Q: How can a small helical protein grip a site made of exposed strand backbone and hydrophobic side chains, bordered by polar and positively charged groups? The target is a SPOR domain-containing protein from Acinetobacter.

Its sequence is: EKRQAEADKKAAEAKRQAEAEKKAEAEKARELLENGDKKWMVQVALAANQANADAVVSKLRAKGYKVTTSPTSKGIRIMVGPAKDRDTADAARKKITSDSSLNMKSAWVIDWVPLDQR

The starting minibinder, of 91 residues, is: SRREEAIYEILQVYAGQFFNAYLEREDEGELARATARIVRRMRGYLLEFYPGLRESSLKGALARAIEAFKRNFFLTADSIIEELLKVLAAQ

In silico complex, binder last:
């Protein structure tokens, strides 16, 4: 009985330590995922339907922009990106906002996570 | 001017926040709370320039931007700012 109780105590301590280490590792992984997987985009418009989205996408692609779309319950989100970092996205934003033919004077940089559930 | 630049920067920040809130908040109550917070904070910065500015006027501008989206099939930060500017011009 005493030898069994001592073994049980050691097993419980090892389990608690392993769980603590697993929790700390999970928190670190979450931080890296949230910071490392974000995409830098320039938000330009929400289109109510695919036809309107296609028109905006075609206009932006004709000017050489990399365009990403993301469907939502409110419409189709239209973004320029992804950019490799925030400074690159901000440079694209400035180029878009200064292009009078686009009429997108208030385009905005966002850090965006794809809706993919993984 | 510096005044106009400061006002436009405030509008850009809060128009962007509203755009994202509208897109990302599926629950009507959550959107309403986010909208109220946006309006309160935006007004706080604008009061320096427009002492009589009311939250109801700003909230009305955001609602009109959504109604325009429903008619014109596009929502942009510019379309939100356009409605906000109409409120400020009426001050």
């Amino acid at each position: 009985e005493k030898r069994q109780a001592e073994a049980d105590k050691k097993a419980a301590e090892a389990k608690r330590q392993a769980e603590a280490e697993k929790k700390a590792e999970a928190e670190k992984a979450r931080e890296l995922l949230e910071n490392g997987d974000k995409k830098w985009m320039v938000q330009v418009a929400l289109a109510a339907n695919q036809a309107n989205a296609d028109a905006v996408v075609s206009k932006l692609r004709a000017k050489g922009y990399k365009v990403t779309t993301s469907p939502t319950s409110k419409g189709i989100r239209i973004m320029v990106g992804p950019a490799k970092d925030r400074d690159t996205a901000d440079a694209a934003r400035k180029k878009i906002t200064s292009d009078s033919s686009l009429n997108m004077k208030s385009a905005w940089v966002i850090d965006w996570v794809p809706l993919d559930q993984r | 001017s510096r005044r106009e630049e400061a006002i436009y920067e405030i509008l850009q920040v809060y128009a962007g926040q509203f755009f994202n809130a509208y897109l990302e908040r599926e629950d009507e109550g959550e959107l309403a709370r986010a909208t109220a917070r946006i309006v309160r904070r935006m007004r706080g910065y604008l009061l320096e320039f427009y002492p009589g500015l009311r939250e109801s006027s700003l909230k009305g501008a955001l609602a009109r931007a959504i109604e325009a989206f429903k008619r014109n099939f596009f929502l942009t930060a510019d379309s939100i700012i356009e409605e906000l500017l109409k409120v400020l011009a009426a001050q």

A: It has to cover the greasy surface while finding hydrogen-bond partners for the polar groups it takes out of water. At the start, binder Phe19, Tyr22, Leu23 and Phe69 gather around target Leu46, and binder Phe73 and Leu75 pair their backbones with target Ala48 and Leu46. All structures and binding effects here are computed, not measured. Each round is judged against the parent, the best design so far.

Q: Would binder Asp78 to Asn likely compromise the hold on the target?

A: Unlikely; the predicted hold stays about the same, and the parent is kept. Asp78, in helix 4, hydrogen-bonds to the backbone of target Lys105 and Ser106. With Asn the binder shifts and this residue only grazes Ser106, so those bonds appear dispensable in this design.

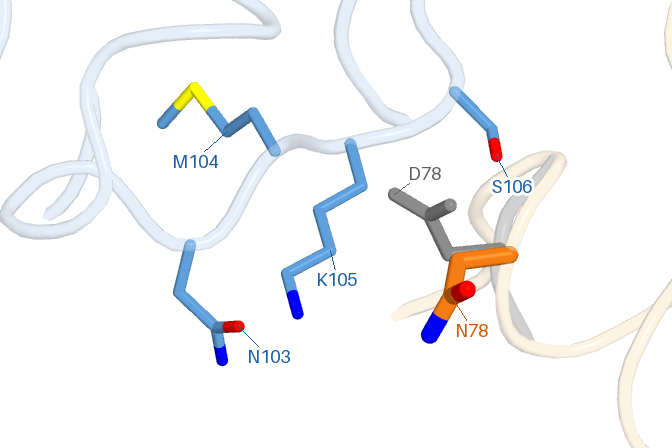
Binder Asp78 to Asn beside target Asn103, Met104, Lys105 and Ser106, with the old side chain gray, the new one orange and target residues blue. These views use one predicted model apiece and draw its polar contacts as dashes; the text counts only contacts that most of the models share.

Q: Does binder Phe69 to Tyr leave the predicted affinity intact?

A: Yes, it is essentially unchanged, and Phe stays. Either ring reaches from helix 3 to target Leu46, Ala47 and Ala48. Tyr adds a hydrogen bond to the backbone of target Lys74, which may only repay the cost of stripping water from its hydroxyl.

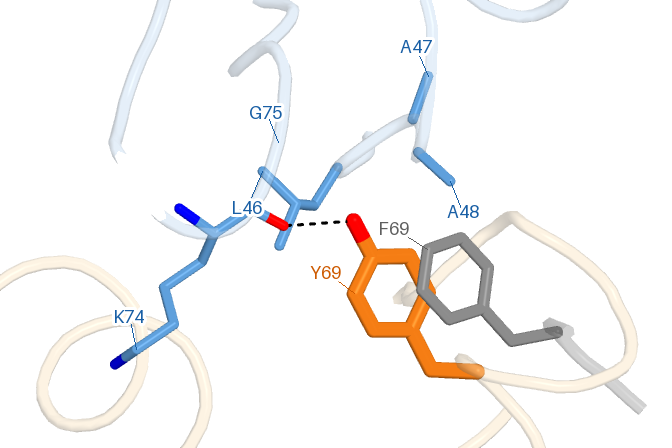
Binder Phe69 to Tyr, with target Leu46, Ala47, Ala48 and Lys74.

Q: With Ile81 to Ser, does the binder hold more tightly or more loosely than the parent?

A: More loosely, by prediction, so Ile stays. Ile81, in helix 4, only brushes target Ser106, yet the variant has no reliable placement on the target. That slim contact cannot explain the loss; perhaps Ile supports the binder's own fold.

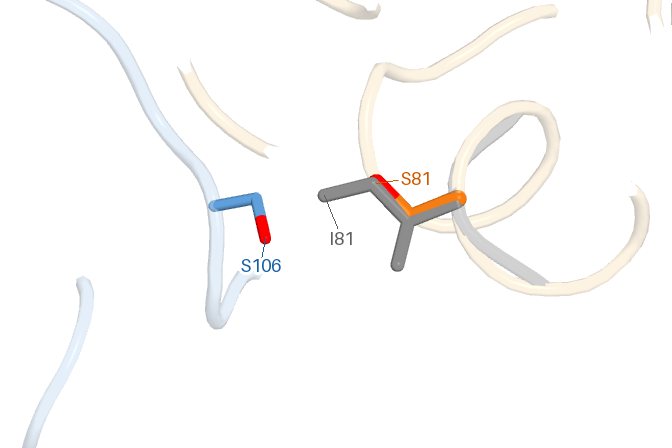
Binder Ile81 to Ser near target Ser106, with the variant overlaid on the parent's pose.

Q: Is binder Leu75 to Asp likely to weaken the grip?

A: Yes, a weaker grip is predicted, and Leu remains. This loop residue lies against target Leu46 and pairs with its backbone, whereas Asp keeps no lasting contact. The binder shifts, bringing its Ala15 and Ile81 onto target Trp108 while its Phe19, Tyr22 and Phe69 lose contacts. A carboxylate is probably costly to bury here.

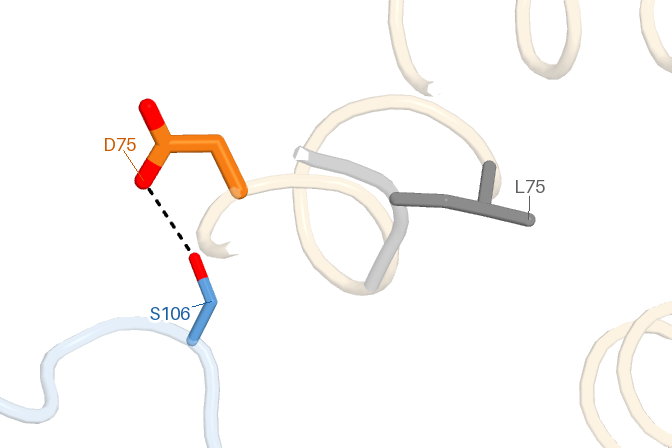
Binder Leu75 to Asp, with target Ser106 and the parent overlaid on the variant's pose.

Q: Does affinity survive binder Leu23 to Val?

A: Predicted affinity actually rises greatly, and this becomes the parent. Both side chains, on helix 1, meet target Leu46, Thr72 and Arg77, and binder Glu24 now also rests against Arg77. Val may let the helix settle more favorably, but such similar contacts do not explain so large a gain.

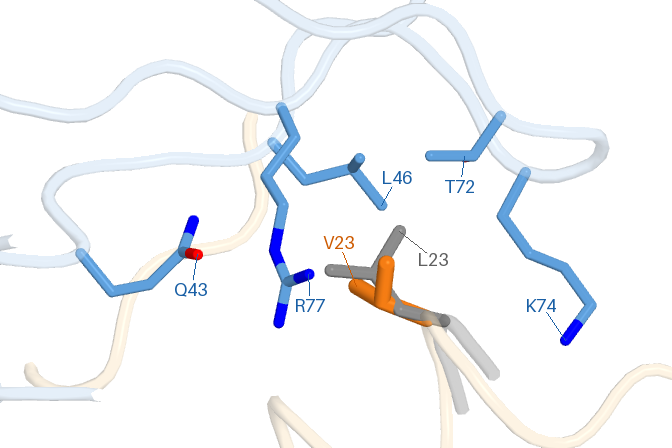
Binder Leu23 to Val, with target Leu46, Thr72 and Arg77.

Q: Is binding tighter or looser with binder Leu75 to Pro?

A: Far looser in the prediction, so the parent stands. The backbone bond to target Leu46 disappears, and Pro scarcely reaches that residue. The binder shifts, its Phe73 loses both backbone pairing and packing with target Ala48, and its Glu24 leaves target Arg77. Proline has no amide hydrogen and restricts the backbone, which probably spoils the loop's pairing.

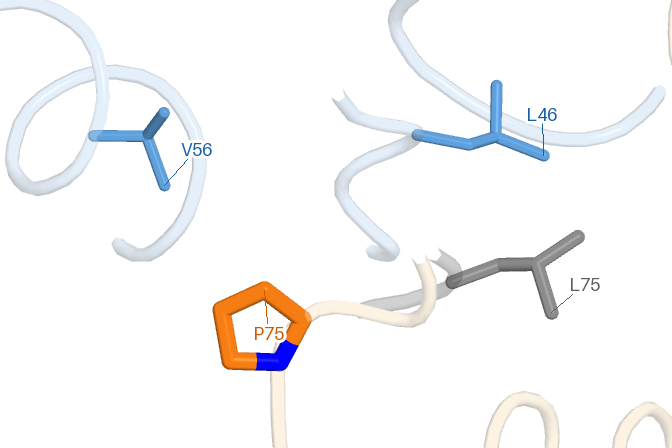
Binder Leu75 to Pro, with target Leu46 and Val56 and the parent overlaid on the variant's pose.

Q: Would binder Gly16 to Gln compromise the hold?

A: Unlikely; the hold is expected to tighten greatly, making this the new parent. Gly16, in helix 1, hardly reaches target Trp108, while Gln lies against it. Binder Phe19 and Ala77 also gain contact with Trp108, although binder Glu24 loses target Arg77. Covering the broad indole plausibly helps, and Gln also favors a helix more than Gly does.

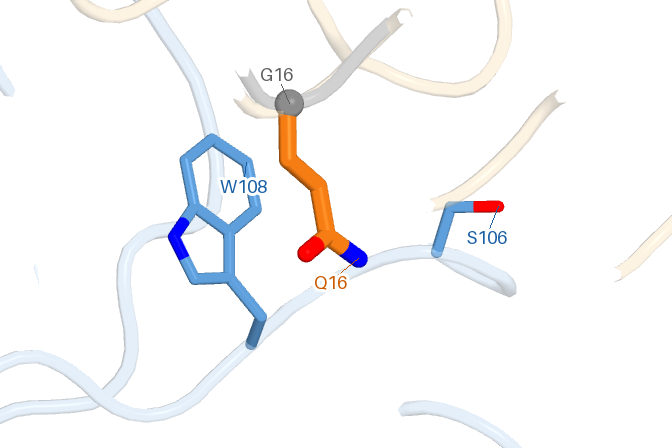
Binder Gly16 to Gln, with target Ser106 and Trp108 and the parent overlaid on the variant's pose.

Q: Does binder Phe73 to Gly leave affinity intact?

A: Yes, computed affinity is about level, and the parent is unchanged. The ring's packing against target Ala48 and Asn52 goes, but Gly keeps the backbone bond to Ala48 and makes another to Asn52. This loop position seems to work mainly through its backbone.

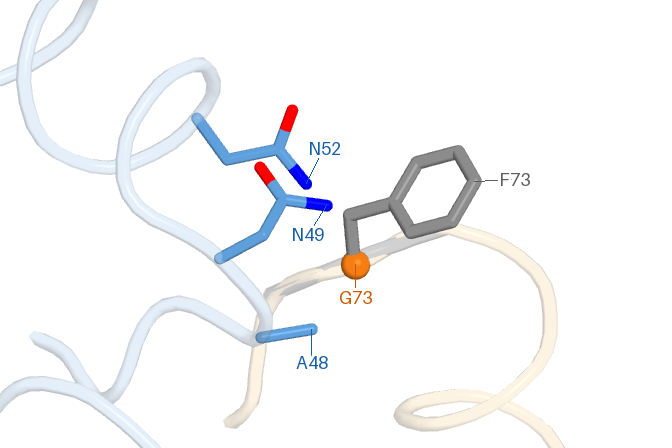
Binder Phe73 to Gly, with target Ala48, Asn49 and Asn52.

Q: Taken together, do binder Phe73 to Gly and Phe74 to Val make binding tighter or looser?

A: Tighter, by prediction, and both mutations pass into the parent. Gly73 keeps the backbone bond to target Ala48. Phe74 presses on target Ala47, Asn52 and Val56, whereas Val only skims that area. Binder Gln12 and Gln16 gain hydrogen bonds to target Ser106, while binder Ala77 leaves target Trp108. Since Gly73 alone changes little, the gain seems to need Val74, by itself or in combination, perhaps because a slimmer loop seats better.

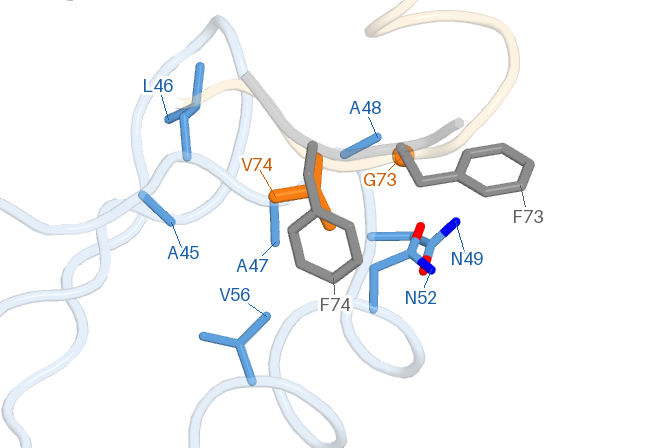
Binder Phe73 to Gly and Phe74 to Val, with target Ala47, Ala48, Asn52 and Val56.

Q: Would binder Ala6 to Glu likely loosen the grip?

A: Unlikely; the modelled grip is much the same, and Ala stays. Neither residue has a steady target contact from this part of helix 1. Binder Val23 loses touch with target Arg77, at no evident cost.

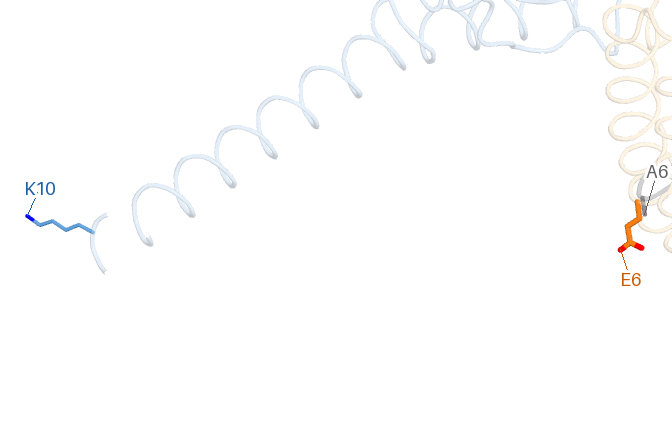
Binder Ala6 to Glu, with target Lys10.

Q: Is affinity preserved with binder Ala6 to Ile?

A: Yes, predicted affinity holds, with no change of parent. Ile also makes no lasting target contact, which may be why both a charge and a hydrophobic group are tolerated here.

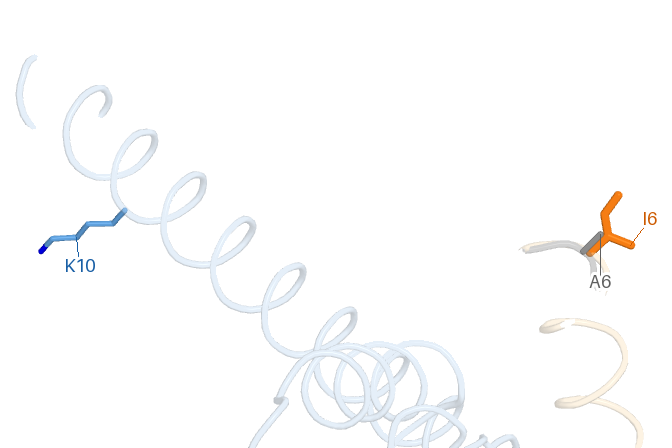
Binder Ala6 to Ile, with target Lys10.

Q: Does the binder with Val23 to Trp hold more tightly or more loosely?

A: Neither; it is predicted to bind about as well, so Val stays. Trp meets the same target residues, Leu46, Thr72 and Arg77, while binder Glu24 loses the salt bridge it makes to Arg77 in the parent. With so large a ring tolerated, small size alone is unlikely to explain Val's advantage over Leu.

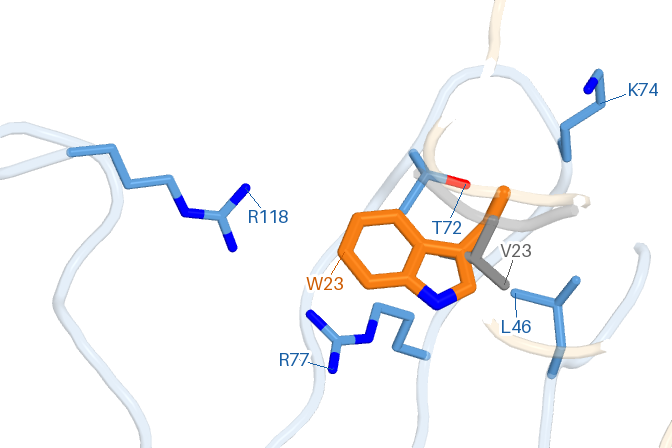
Binder Val23 to Trp, with target Leu46, Thr72, Lys74 and Arg77.

Q: Would binder Ile10 to Phe with Leu31 to Val compromise the hold?

A: Probably not; the computed hold is similar, and neither is carried forward. Position 10, in helix 1, has no steady target contact either way, and position 31, in helix 2, still just brushes target Lys74. Binder Ala77 regains target Trp108 without clear benefit.

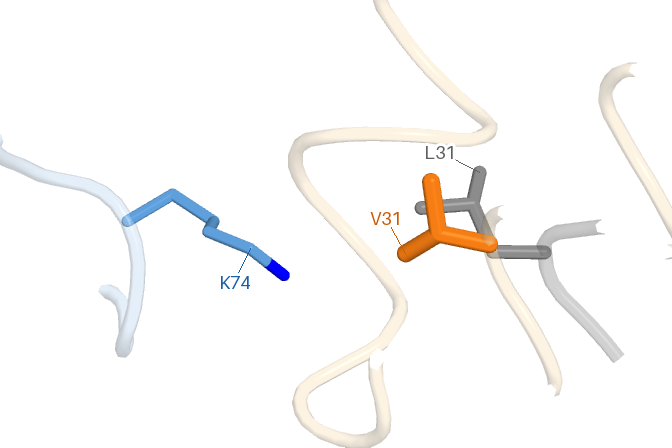
Binder Leu31 to Val, with target Lys74.

Q: Do binder Gln16 to Leu and Tyr22 to Ile leave affinity intact?

A: No, predicted affinity drops, and the parent stands. Leu16 still covers target Trp108, but its side chain cannot hydrogen-bond to the backbone of target Ser106. Ile22, in helix 1, keeps its contacts with target Lys74 but lacks the tyrosine's reach to Leu46. Binder Phe19, Val23 and Ala77 also lose contacts. Either mutation, or both, could be responsible.

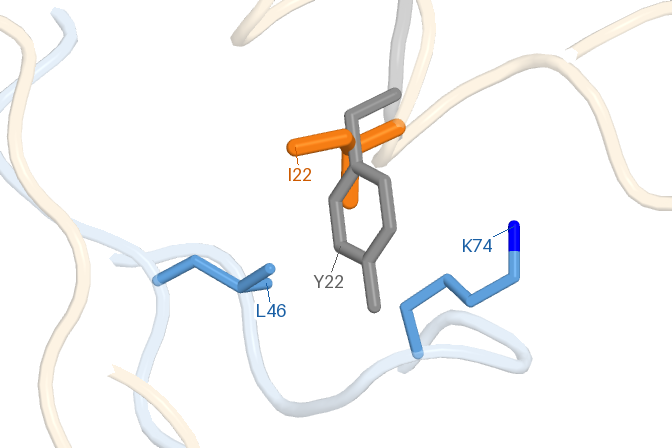
Binder Tyr22 to Ile, with target Leu46 and Lys74.

Q: Is binding tighter or looser with binder Tyr8 to Trp and Val13 to Arg?

A: Neither; expected binding is about equal, and neither is kept. Both sit in helix 1, where either ring at position 8 only grazes target Lys105 and Ser106, and position 13 has no lasting partner. Binder Gln12 adds a hydrogen bond to the Lys105 backbone, apparently worth little.

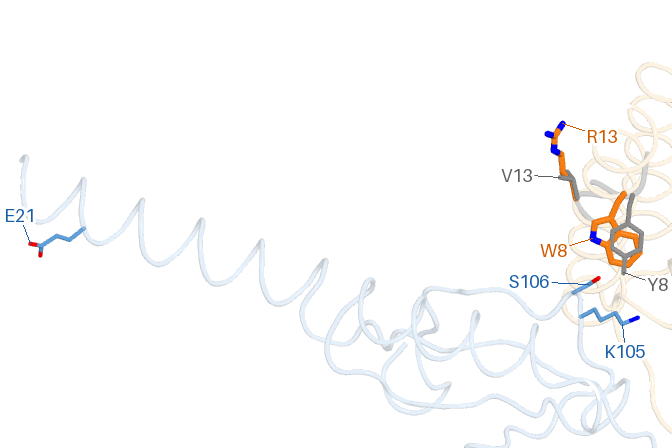
Binder Tyr8 to Trp and Val13 to Arg, with target Glu21, Lys105 and Ser106.

Q: Would binder Gln16 to Met with Asp78 to Gly likely weaken the hold?

A: Yes, the predicted hold weakens, so both are set aside. Met stays against target Trp108 but loses the bond to target Ser106, and Gly gives up Asp's bonds to target Lys105 and Ser106. Losing polar anchors at both positions may matter, or Gly may destabilize helix 4. Asn78 is tolerated in the starting design, so the lost Asp bonds alone are a doubtful explanation.

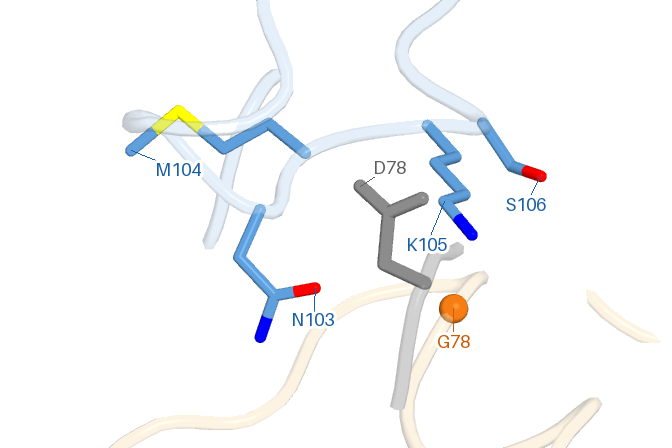
Binder Asp78 to Gly, with target Asn103, Met104, Lys105 and Ser106.

Q: Does affinity stay intact with binder Gln16 to Gly and Phe69 to Glu?

A: No, predicted affinity falls steeply, and the parent is kept. Gly16 loses the bond to target Ser106 and nearly all contact with Trp108. Glu69 keeps target Ala48 but abandons Leu46 and Ala47. Binder Phe19 also leaves Trp108, and binder Val23 leaves target Thr72. The earlier Gly and Gln comparison suggests that position 16 contributes; a charge beside the hydrophobic patch may add to the loss, but its share is unknown.

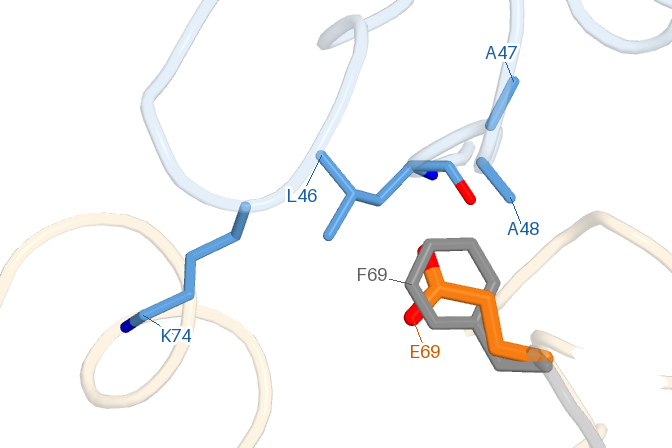
Binder Phe69 to Glu, with target Leu46, Ala47, Ala48 and Lys74.

Q: Which design ranks highest overall?

A: The one carrying Gly16 to Gln, Leu23 to Val, Phe73 to Gly and Phe74 to Val. It is predicted to bind far better than the start, with a confidently modelled interface.

Its sequence is: SRREEAIYEILQVYAQQFFNAYVEREDEGELARATARIVRRMRGYLLEFYPGLRESSLKGALARAIEAFKRNGVLTADSIIEELLKVLAAQ

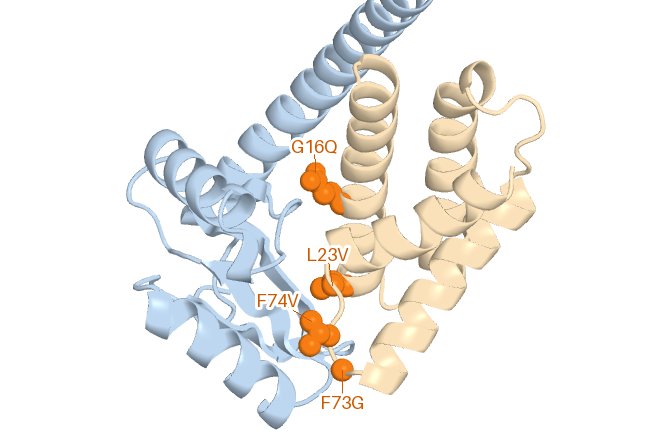
The whole final complex, with the target pale blue, the binder pale orange and side chains that differ from the start as orange spheres.

Q: What does this target want from a binder?

A: The predictions favor a hydrophobic cover over target Leu46 and its neighbors: aromatic rings at binder positions 19, 22 and 69, Leu at 75, and Val at 23, where Trp also serves. They favor backbone pairing from binder positions 73 and 75 to target Ala48 and Leu46, in a slim loop with Gly73 and Val74 together.

At binder position 16 they favor Gln, which can both cover target Trp108 and hydrogen-bond to Ser106. Binder Gln12 and Asp78 also bond to that serine, and binder Glu24 pairs with target Arg77, though individual polar contacts often come and go with little predicted effect.

They argue against Asp or Pro at binder position 75, Gly at 16 and Ser at 81. Leu16 with Ile22, Met16 with Gly78, and Gly16 with Glu69 are disfavored as pairs. The substitutions at binder positions 6, 8, 10, 13 and 31, at or beyond the edge of the interface, offer no clear predicted gain.